The binder covers a largely helical face of a chemotaxis protein from Erysipelotrichaceae, along with parts of the neighboring strands. This surface is basic at one end and acidic at the other, with aromatic side chains among the charges.

Target sequence: MATITTNKTKQVVMRNRIDVDGVPCKFQEYTINSDDPAKFNKSEWEADEAAKQLYKENRVAIRTAEAEFEDEVFALSEAMEAEKRRS

Starting antibody Fv: VH: EVQLVESGGGLVQPGGSLRLSCAASGFTLEDFEMHWVRQAPGKGLEWVASIELDDDFTSYADSVKGRFTISADTSKNTAYLQMNSLRAEDTAVYYCARSPSSDFYSSDEDRGYYWGQGTLVTVSS VL: DIQMTQSPSSLSASVGDRVTITCRASQSFGKYFAWYQQKPGSAPSLLIYSVSNSQSGVPSRFSGSRSGTDFTLTISSLQPEDFATYYCQQTDILDIWTFGQGTKVEIK

Co-folded model of the target and the binder:
């Protein structure tokens, strides 16, 4: 008698664009997979060459925004870990 | 290969001065923030100072502010810690360390912390 | 001013035990959070960076995790070479470093 099982997964992509006075500066992207939510993928990139200087001039404010977004990503990762343990 | 090598430690009397060096290889010092961390014998790690070389932004722990100066010479790829008015409580192994890069397209090697082997400073009569 | 409360200060364990070390941060500015191992006479050695990423060459028995402002280092099966002192470390948005006071792991 064959045993039939299923293994359902989902992927969540979280993206953020950080603007300085309406000018795009830095992008963040996190990819979380439900089968291993604790080890999500991270990508980040500058908007253009001028963004390097804009980042340096606004370092504290931008780093604060980056950290706040990362906190949101970890919160989702933790929620997905909790859901995985129930299944 | 990223390497950091400290030198310049030794025995000095209270009130004396000493200059520590941190020779870096395997990366360009200008692209990173450099730190000094110390560890008194049998004690934990204590952050001392940092420098971001792009804009010469420096920070100091309250315990050393006004007495220690962090600096760098990018032509020699070397960071320094000038320690003046030394006290017995400054006795420690001094490590230099590199922060992860703040650049957007950092590699895994650029995202790590790297430490030197340390140099011992003893402040004693 | 981030404070890091690391617990326990010391523990005794046997080879094969699961060991858990916790750091509680006073603030959620954890741009970079790391765990270090330090053996007597040596510099700290990076184990875990960015909360949960293993440094190259670090055995898979070491793992890091986060729940809110609580950060955890887990050693799934303690080995003889793991007896050392462990430190958590956080870099704040001003690039100031804060260390936990350390956890000494000793053989039972």

Numbering is sequential along each chain, and binder residues are marked heavy or light. At the start, binder carboxylates paired with target Lys56, Arg59 and Arg63, while the light chain also reached target Asp71, Phe74 and Glu78. All structures and binding effects described here were computed, and none was tested by experiment.

## Design 1: heavy 104 and 105

Heavy Phe104Gly and Tyr105Pro removed two rings from CDR-H3, one resting on target Glu46 and the other grazing target Glu44. Predicted affinity stayed about the same. The glycine only brushed target Glu44 and the proline made no lasting contact, suggesting that the rings had contributed little.

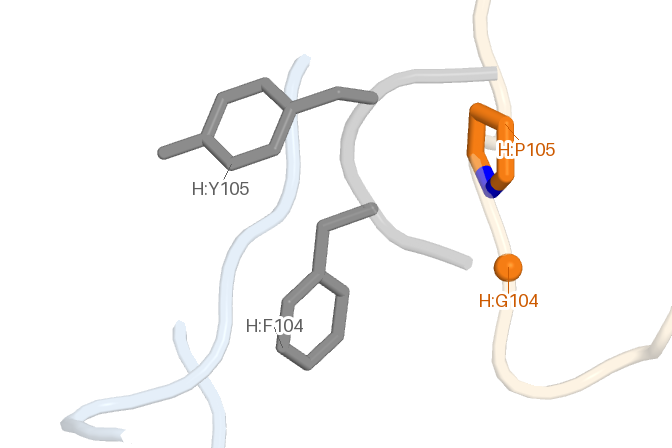
Heavy Phe104Gly and Tyr105Pro, with the old binder laid onto the new pose, old side chains gray, new ones orange and no target residue (otherwise blue) near enough to draw. These views use one predicted model apiece and draw its polar contacts as dashes; some don't hold up in repeat predictions, and the text doesn't count them.

## Design 2: heavy 104 and light 94

Heavy Phe104Val shrank the side chain on target Glu46, and light Leu94Ile reshaped the CDR-L3 residue against target Val60. The pair was predicted to be harmless but brought no gain. The complex could not be modeled reliably, so the new contacts were unknown.

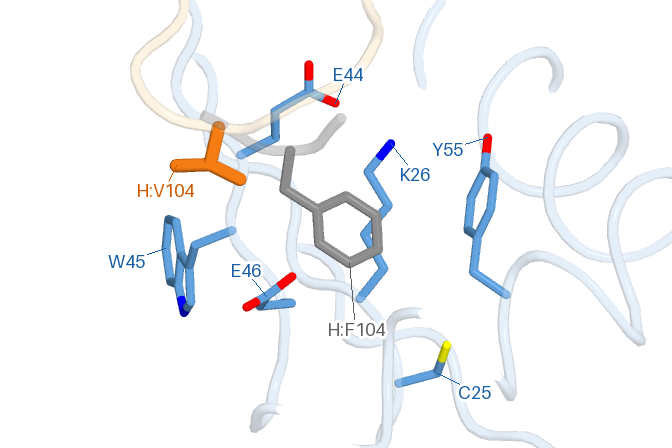
Heavy Phe104Val laid onto the parent's pose, near target Lys26, Glu44, Trp45 and Glu46.

## Design 3: heavy 104 and light 95

Heavy Phe104Val again replaced the ring on target Glu46, now with light Asp95Glu, which lengthened an acid paired with target Arg63. Predicted binding was essentially unchanged. Glutamate preserves the charge, but the pose was too uncertain to show whether the salt bridge survived.

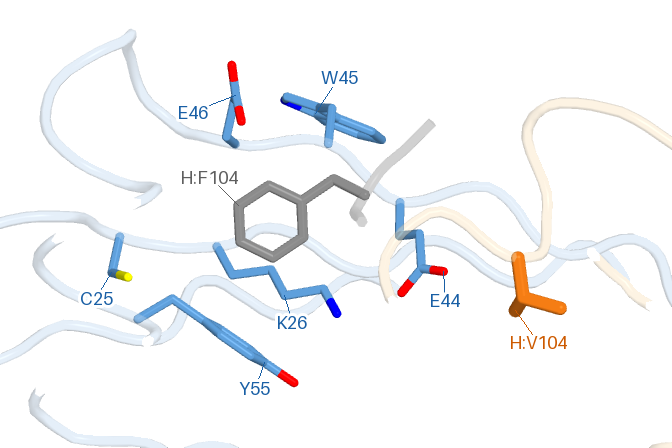
Heavy Phe104Val superposed on the parent's pose, beside target Glu44, Glu46 and Tyr55.

## Design 4: heavy 104

Heavy Phe104Asp put an acid in place of the ring lying on target Glu46. Predicted affinity held level, and the starting design remained the parent. The aspartate scarcely reached target Glu44, perhaps keeping far enough from the acidic strand to escape repulsion.

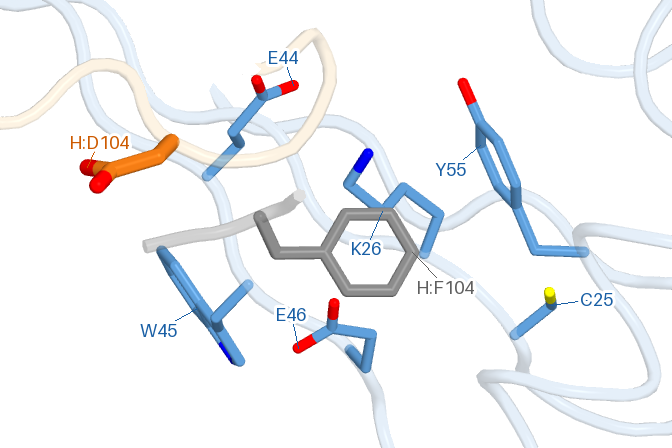
Heavy Phe104Asp with target Lys26, Glu44, Trp45 and Glu46.

## Design 5: light 93

Light Ile93Val trimmed a methyl group from a CDR-L3 side chain that lay against target Arg63 and Thr64. Predicted affinity rose, and this design became the parent. Valine kept the packing against target Arg63 but not Thr64, a change that does not itself explain the gain.

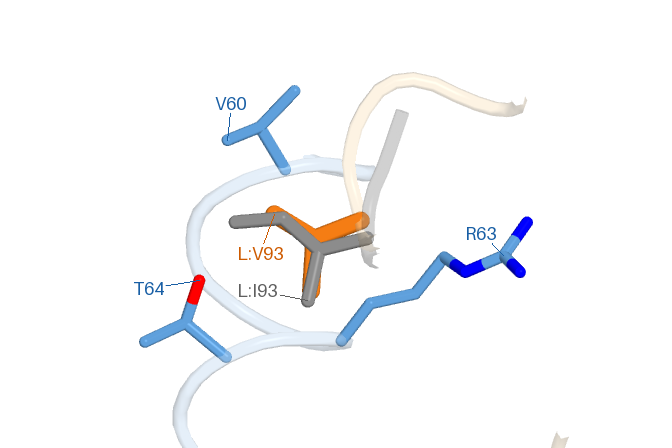
Light Ile93Val with target Val60, Arg63 and Thr64.

## Design 6: heavy 104 and light 93

Heavy Phe104His altered a ring that now contacted target Lys26, Glu44, Trp45 and Glu46, while light Val93Glu added charge to the position on target Arg63. Together they were predicted to be neutral. Histidine skimmed target Lys42 and Ser43, and glutamate made only glancing contact with target Arg63 and Thr64, forming no salt bridge despite the complementary charge.

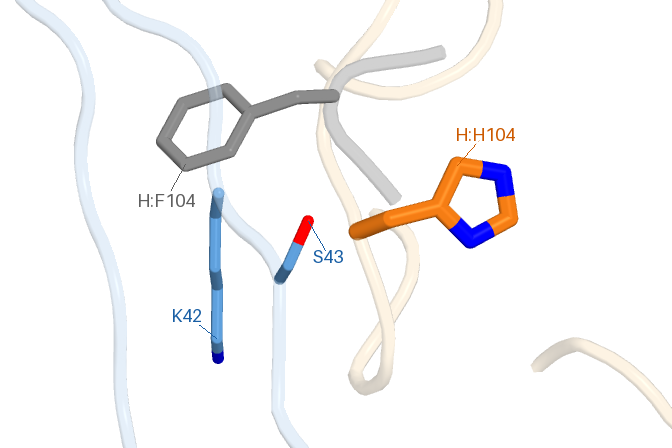
Heavy Phe104His near target Lys42 and Ser43, with the old binder laid onto the new pose.

## Design 7: heavy 57 and light 32

Heavy Phe57Asp replaced a CDR-H2 ring resting on target Arg59, and light Tyr32Glu replaced a CDR-L1 ring grazing target Arg63 and Glu66. The pair was predicted to weaken binding and was dropped. No reliable pose emerged. Lost aromatic packing or repulsion from target Glu66 could have been responsible, but neither mutation was tested alone.

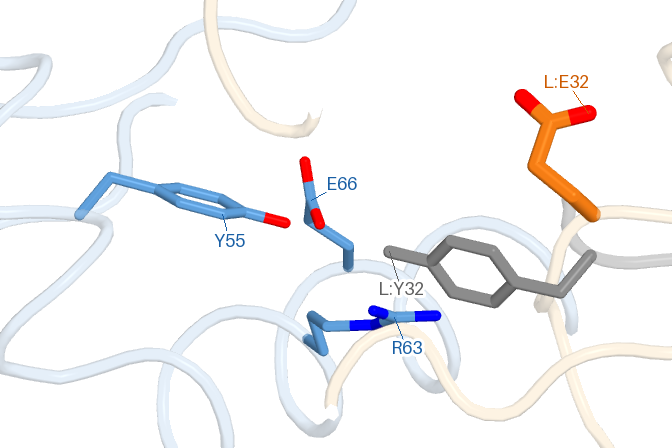
Light Tyr32Glu laid onto the parent's pose, with target Tyr55, Arg63 and Glu66.

## Design 8: heavy 102

Heavy Ser102Arg placed a long, basic side chain at a CDR-H3 position with no consistent target contact. Predicted affinity rose sharply, making this the new parent.

The pose shifted, and the arginine made a backbone hydrogen bond with target Tyr55 and lay against target Arg63 despite their like charges. Heavy Asp103 gained packing on target Tyr55 and salt bridges to target Arg59 and Arg63. Meanwhile, heavy Glu52 lost its bridge to target Arg59, and light Phe29 left target Ala67. Arginines can stack when nearby acids offset their charge, so the benefit probably came from this whole rearranged network.

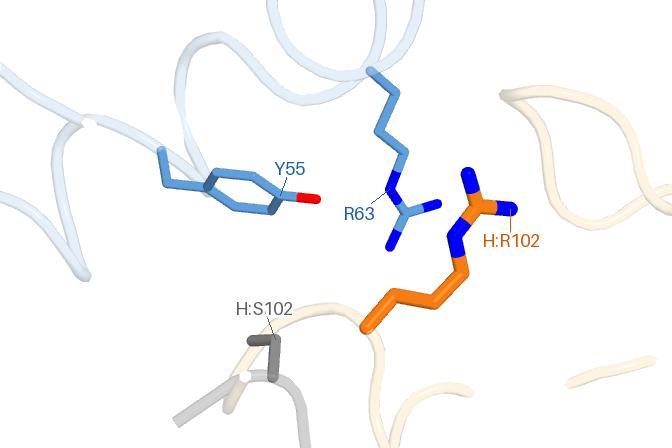
Heavy Ser102Arg with target Tyr55 and Arg63.

## Design 9: heavy 105

Heavy Tyr105Arg replaced a residue that now hydrogen-bonded to target Lys42 and leaned on target Glu44. Predicted affinity hardly moved, and the parent was retained. The arginine only brushed target Glu46, while heavy Phe104 settled against target Glu46, Lys52 and Tyr55, possibly compensating for the lost contacts.

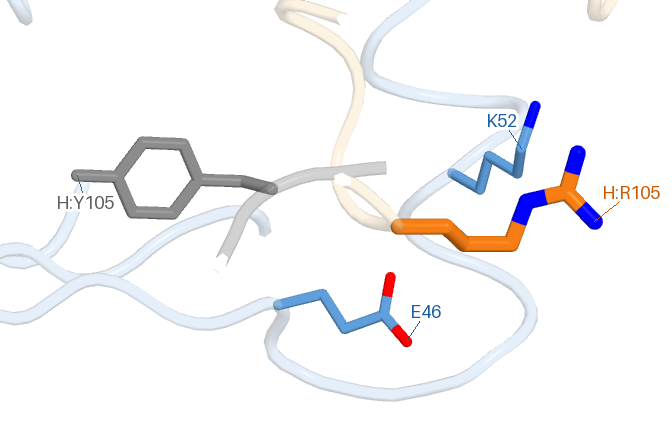
Heavy Tyr105Arg near target Glu46 and Lys52, with the old binder laid onto the new pose.

## Design 10: light 93

Light Val93Ile restored the original residue where valine had packing and a backbone hydrogen bond with target Arg63. The reversal was predicted to be harmless and was not kept. Isoleucine preserved both interactions, and heavy Phe104 gained contact with target Lys52. Valine's earlier advantage therefore seemed to depend on its surroundings.

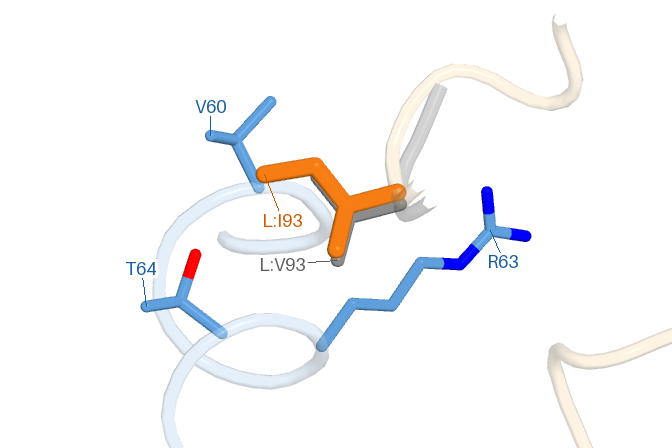
Light Val93Ile with target Val60, Arg63 and Thr64.

## Design 11: light 93 and 94

Light Val93Pro and Leu94Gly changed adjacent CDR-L3 residues that sat on target Arg63 and Val60, respectively. The combination was predicted to strengthen binding, and both mutations were carried forward.

Proline lay against target Arg63 and Thr64 without valine's backbone hydrogen bond, and glycine hardly reached target Val60. Heavy Glu52 regained its bridge to target Arg59 and heavy Phe104 met target Lys52, while light Asp95 lost its bridge to target Arg63. A rigid proline followed by a flexible glycine often favors a turn, so the loop may have taken a better-fitting shape.

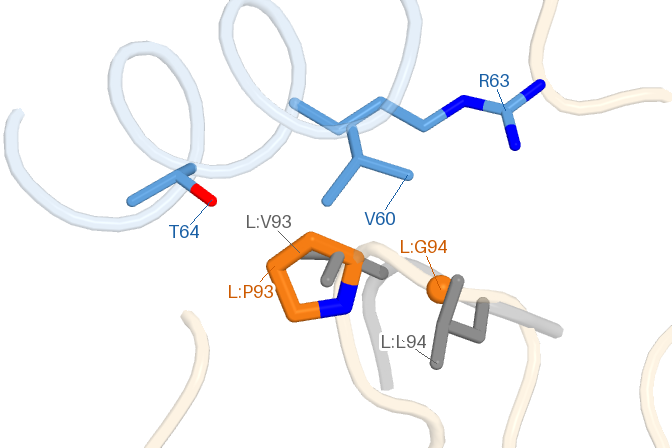
Light Val93Pro and Leu94Gly with target Val60, Arg63 and Thr64.

## Design 12: heavy 104 and 105

Heavy Phe104Gly and Tyr105Pro recurred in the new parent, where the phenylalanine contacted target Lys26, Glu46, Lys52 and Tyr55 and the tyrosine grazed target Lys52. There was little change in predicted affinity. Neither replacement held a stable contact, suggesting that even this broad packing was dispensable.

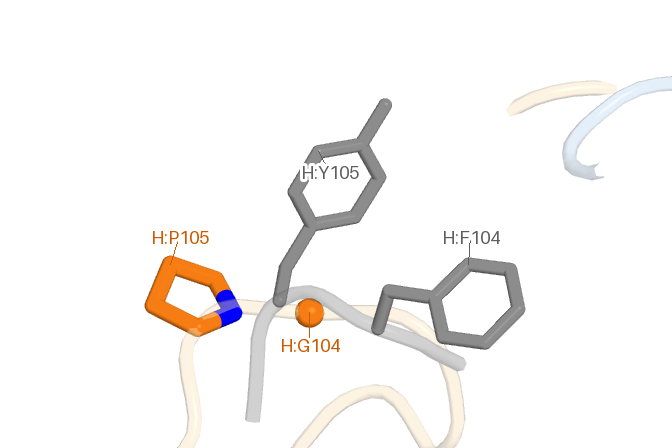
Heavy Phe104Gly and Tyr105Pro, with the old binder laid onto the new pose and no target residue close enough to draw.

## Design 13: light 92

Light Asp92Leu put a hydrophobic residue in place of a CDR-L3 acid that had no persistent contact with the target. Predicted affinity fell steeply, and the mutation was discarded. No dependable pose was available to explain the loss. The aspartate may have supported the loop's shape or its attraction to the target's basic patch.

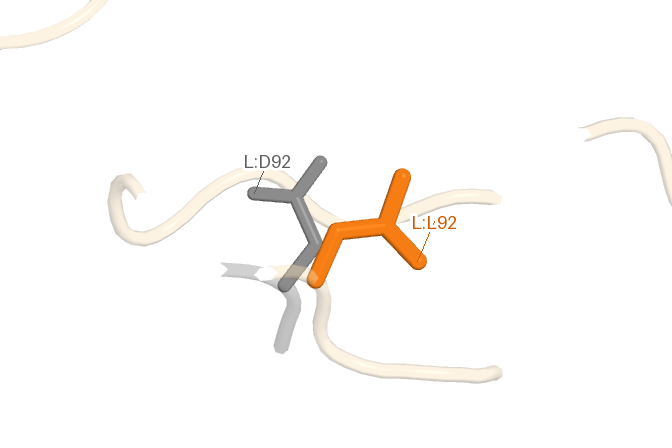
Light Asp92Leu, with no target residue near enough to draw.

## Design 14: heavy 104

Heavy Phe104Gly alone removed the ring from target Lys26, Glu46, Lys52 and Tyr55. It was predicted to be harmless, though no improvement on the parent. Glycine had no regular contact, implying that the ring offered little net benefit on this mostly charged patch.

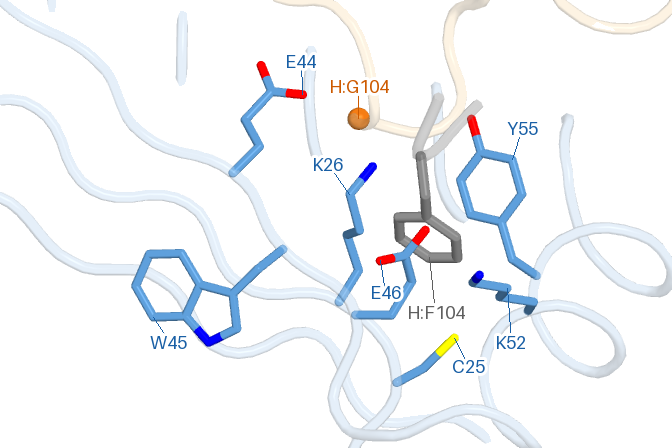
Heavy Phe104Gly with target Lys26, Glu46, Lys52 and Tyr55.

## Design 15: heavy 57 and light 52

Heavy Phe57Tyr added a hydroxyl to the ring on target Arg59, and light Ser52Ile enlarged a CDR-L2 residue with no lasting target contact. Predicted binding stayed near the parent's. Tyrosine remained on target Arg59, which heavy Glu52 now also packed against. Isoleucine just reached target Ala38 and Lys39, probably too lightly to matter.

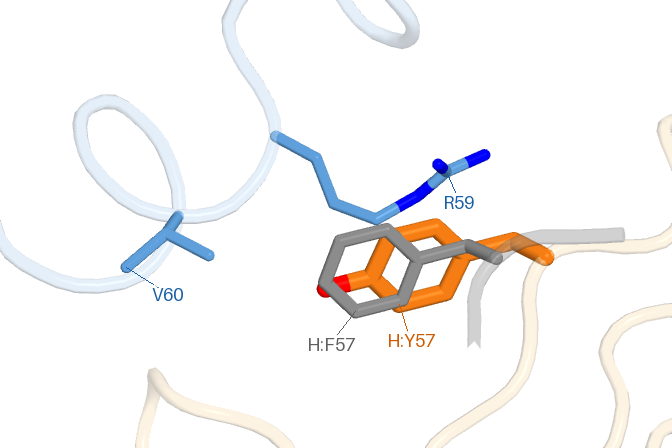
Heavy Phe57Tyr with target Arg59 and Val60.

## Design 16: heavy 57

Heavy Phe57Tyr was then made alone at the contact with target Arg59. The predicted effect was again neutral, and the parent stood. The ring kept its packing, and light Lys31 gained contact with target Lys42. Either aromatic residue appeared to suit the arginine.

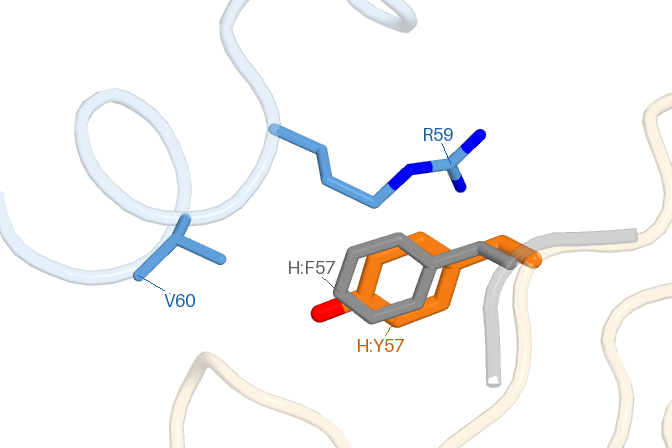
Heavy Phe57Tyr beside target Arg59 and Val60.

## Design 17: light 31

Light Lys31Leu removed a CDR-L1 charge that bridged target Glu44 and Glu70, close to target Lys42. The lysine also lay against target Glu70 and Phe74, with a backbone hydrogen bond to the former. The mutation was predicted to be very harmful and was rejected.

Leucine kept the packing and the backbone bond and added contacts with target Tyr30 and Phe40. Elsewhere, light Phe29 returned to target Ala67 and heavy Phe104 left target Lys52. The extra hydrophobic contact apparently could not make up for the lost salt bridges.

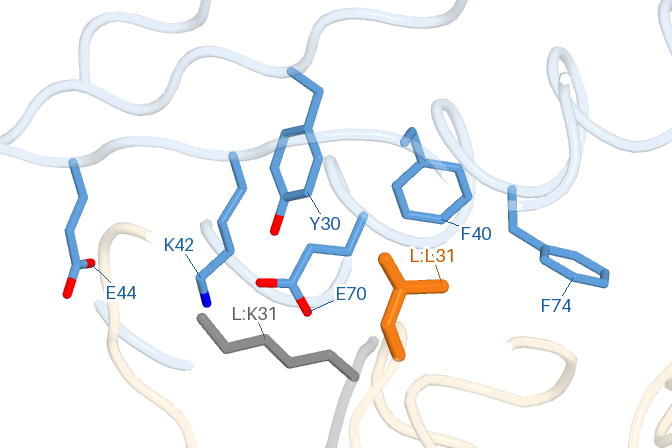
Light Lys31Leu with target Tyr30, Phe40, Lys42, Glu44, Glu70 and Phe74.

## Design 18: light 93

Light Pro93Val replaced the proline on target Arg63 and Thr64, leaving light Gly94 in place. Predicted affinity fell sharply, so the proline stayed. Valine made no sustained contact, although light Asp95 recovered its bridge to target Arg63. Since valine had been accommodated beside light Leu94, the loop probably needed proline's rigidity once its neighbor was glycine.

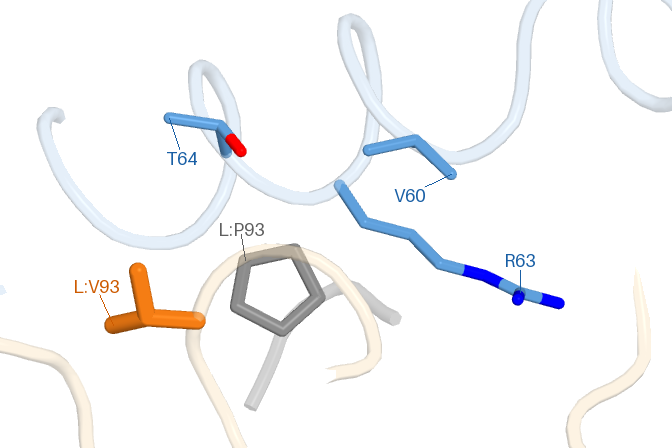
Light Pro93Val with target Val60, Arg63 and Thor64.

## The resulting binder

Design 11 was the best overall, with a confidently modeled interface and predicted affinity far above the start. Its net mutations were heavy Ser102Arg, light Ile93Pro and light Leu94Gly.

Final sequence: VH: EVQLVESGGGLVQPGGSLRLSCAASGFTLEDFEMHWVRQAPGKGLEWVASIELDDDFTSYADSVKGRFTISADTSKNTAYLQMNSLRAEDTAVYYCARSPSRDFYSSDEDRGYYWGQGTLVTVSS VL: DIQMTQSPSSLSASVGDRVTITCRASQSFGKYFAWYQQKPGSAPSLLIYSVSNSQSGVPSRFSGSRSGTDFTLTISSLQPEDFATYYCQQTDPGDIWTFGQGTKVEIK

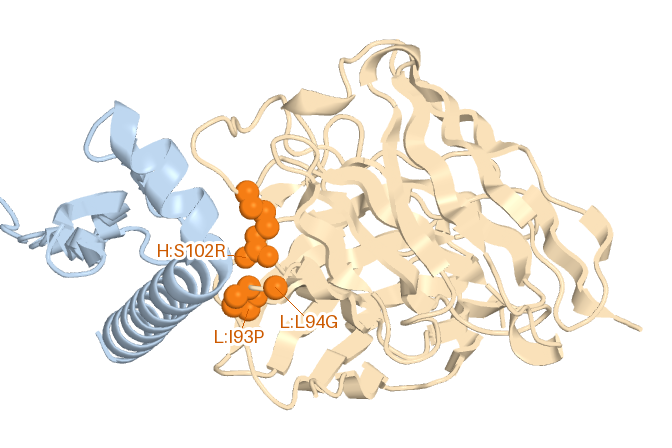
The final complex, with the target pale blue, the binder pale orange and side chains that differ from the start as orange spheres.

## What the predictions favored

At the target's basic end, the favored design supplied acids: heavy Glu52 for target Arg59 and Arg63, heavy Asp54 for target Lys56 and heavy Asp55 for target Arg59, though none was mutated. Charge matching was only part of the picture, since the largest predicted gain came from arginine at heavy 102, against target Tyr55 and Arg63 and beside heavy Asp103. Phenylalanine or tyrosine served at heavy 57, and light Pro93 followed by Gly94 was preferred over target Arg63 and Thr64.

At the acidic end, the predictions strongly favored lysine over leucine at light 31, facing target Glu44 and Glu70. Light Ser28, Gly30 and Arg66 engaged target Asp71, light Val51 and Arg66 covered target Phe74, and light Gly68 hydrogen-bonded to target Glu78, all at positions left unvaried.

Heavy 104 and 105 tolerated every substitution tried without predicted benefit. The changes to avoid, by these predictions, were trading the charge of light Lys31 or Asp92 for a hydrophobic side chain, giving up light Pro93 while keeping Gly94, and turning heavy Phe57 and light Tyr32 into acids together.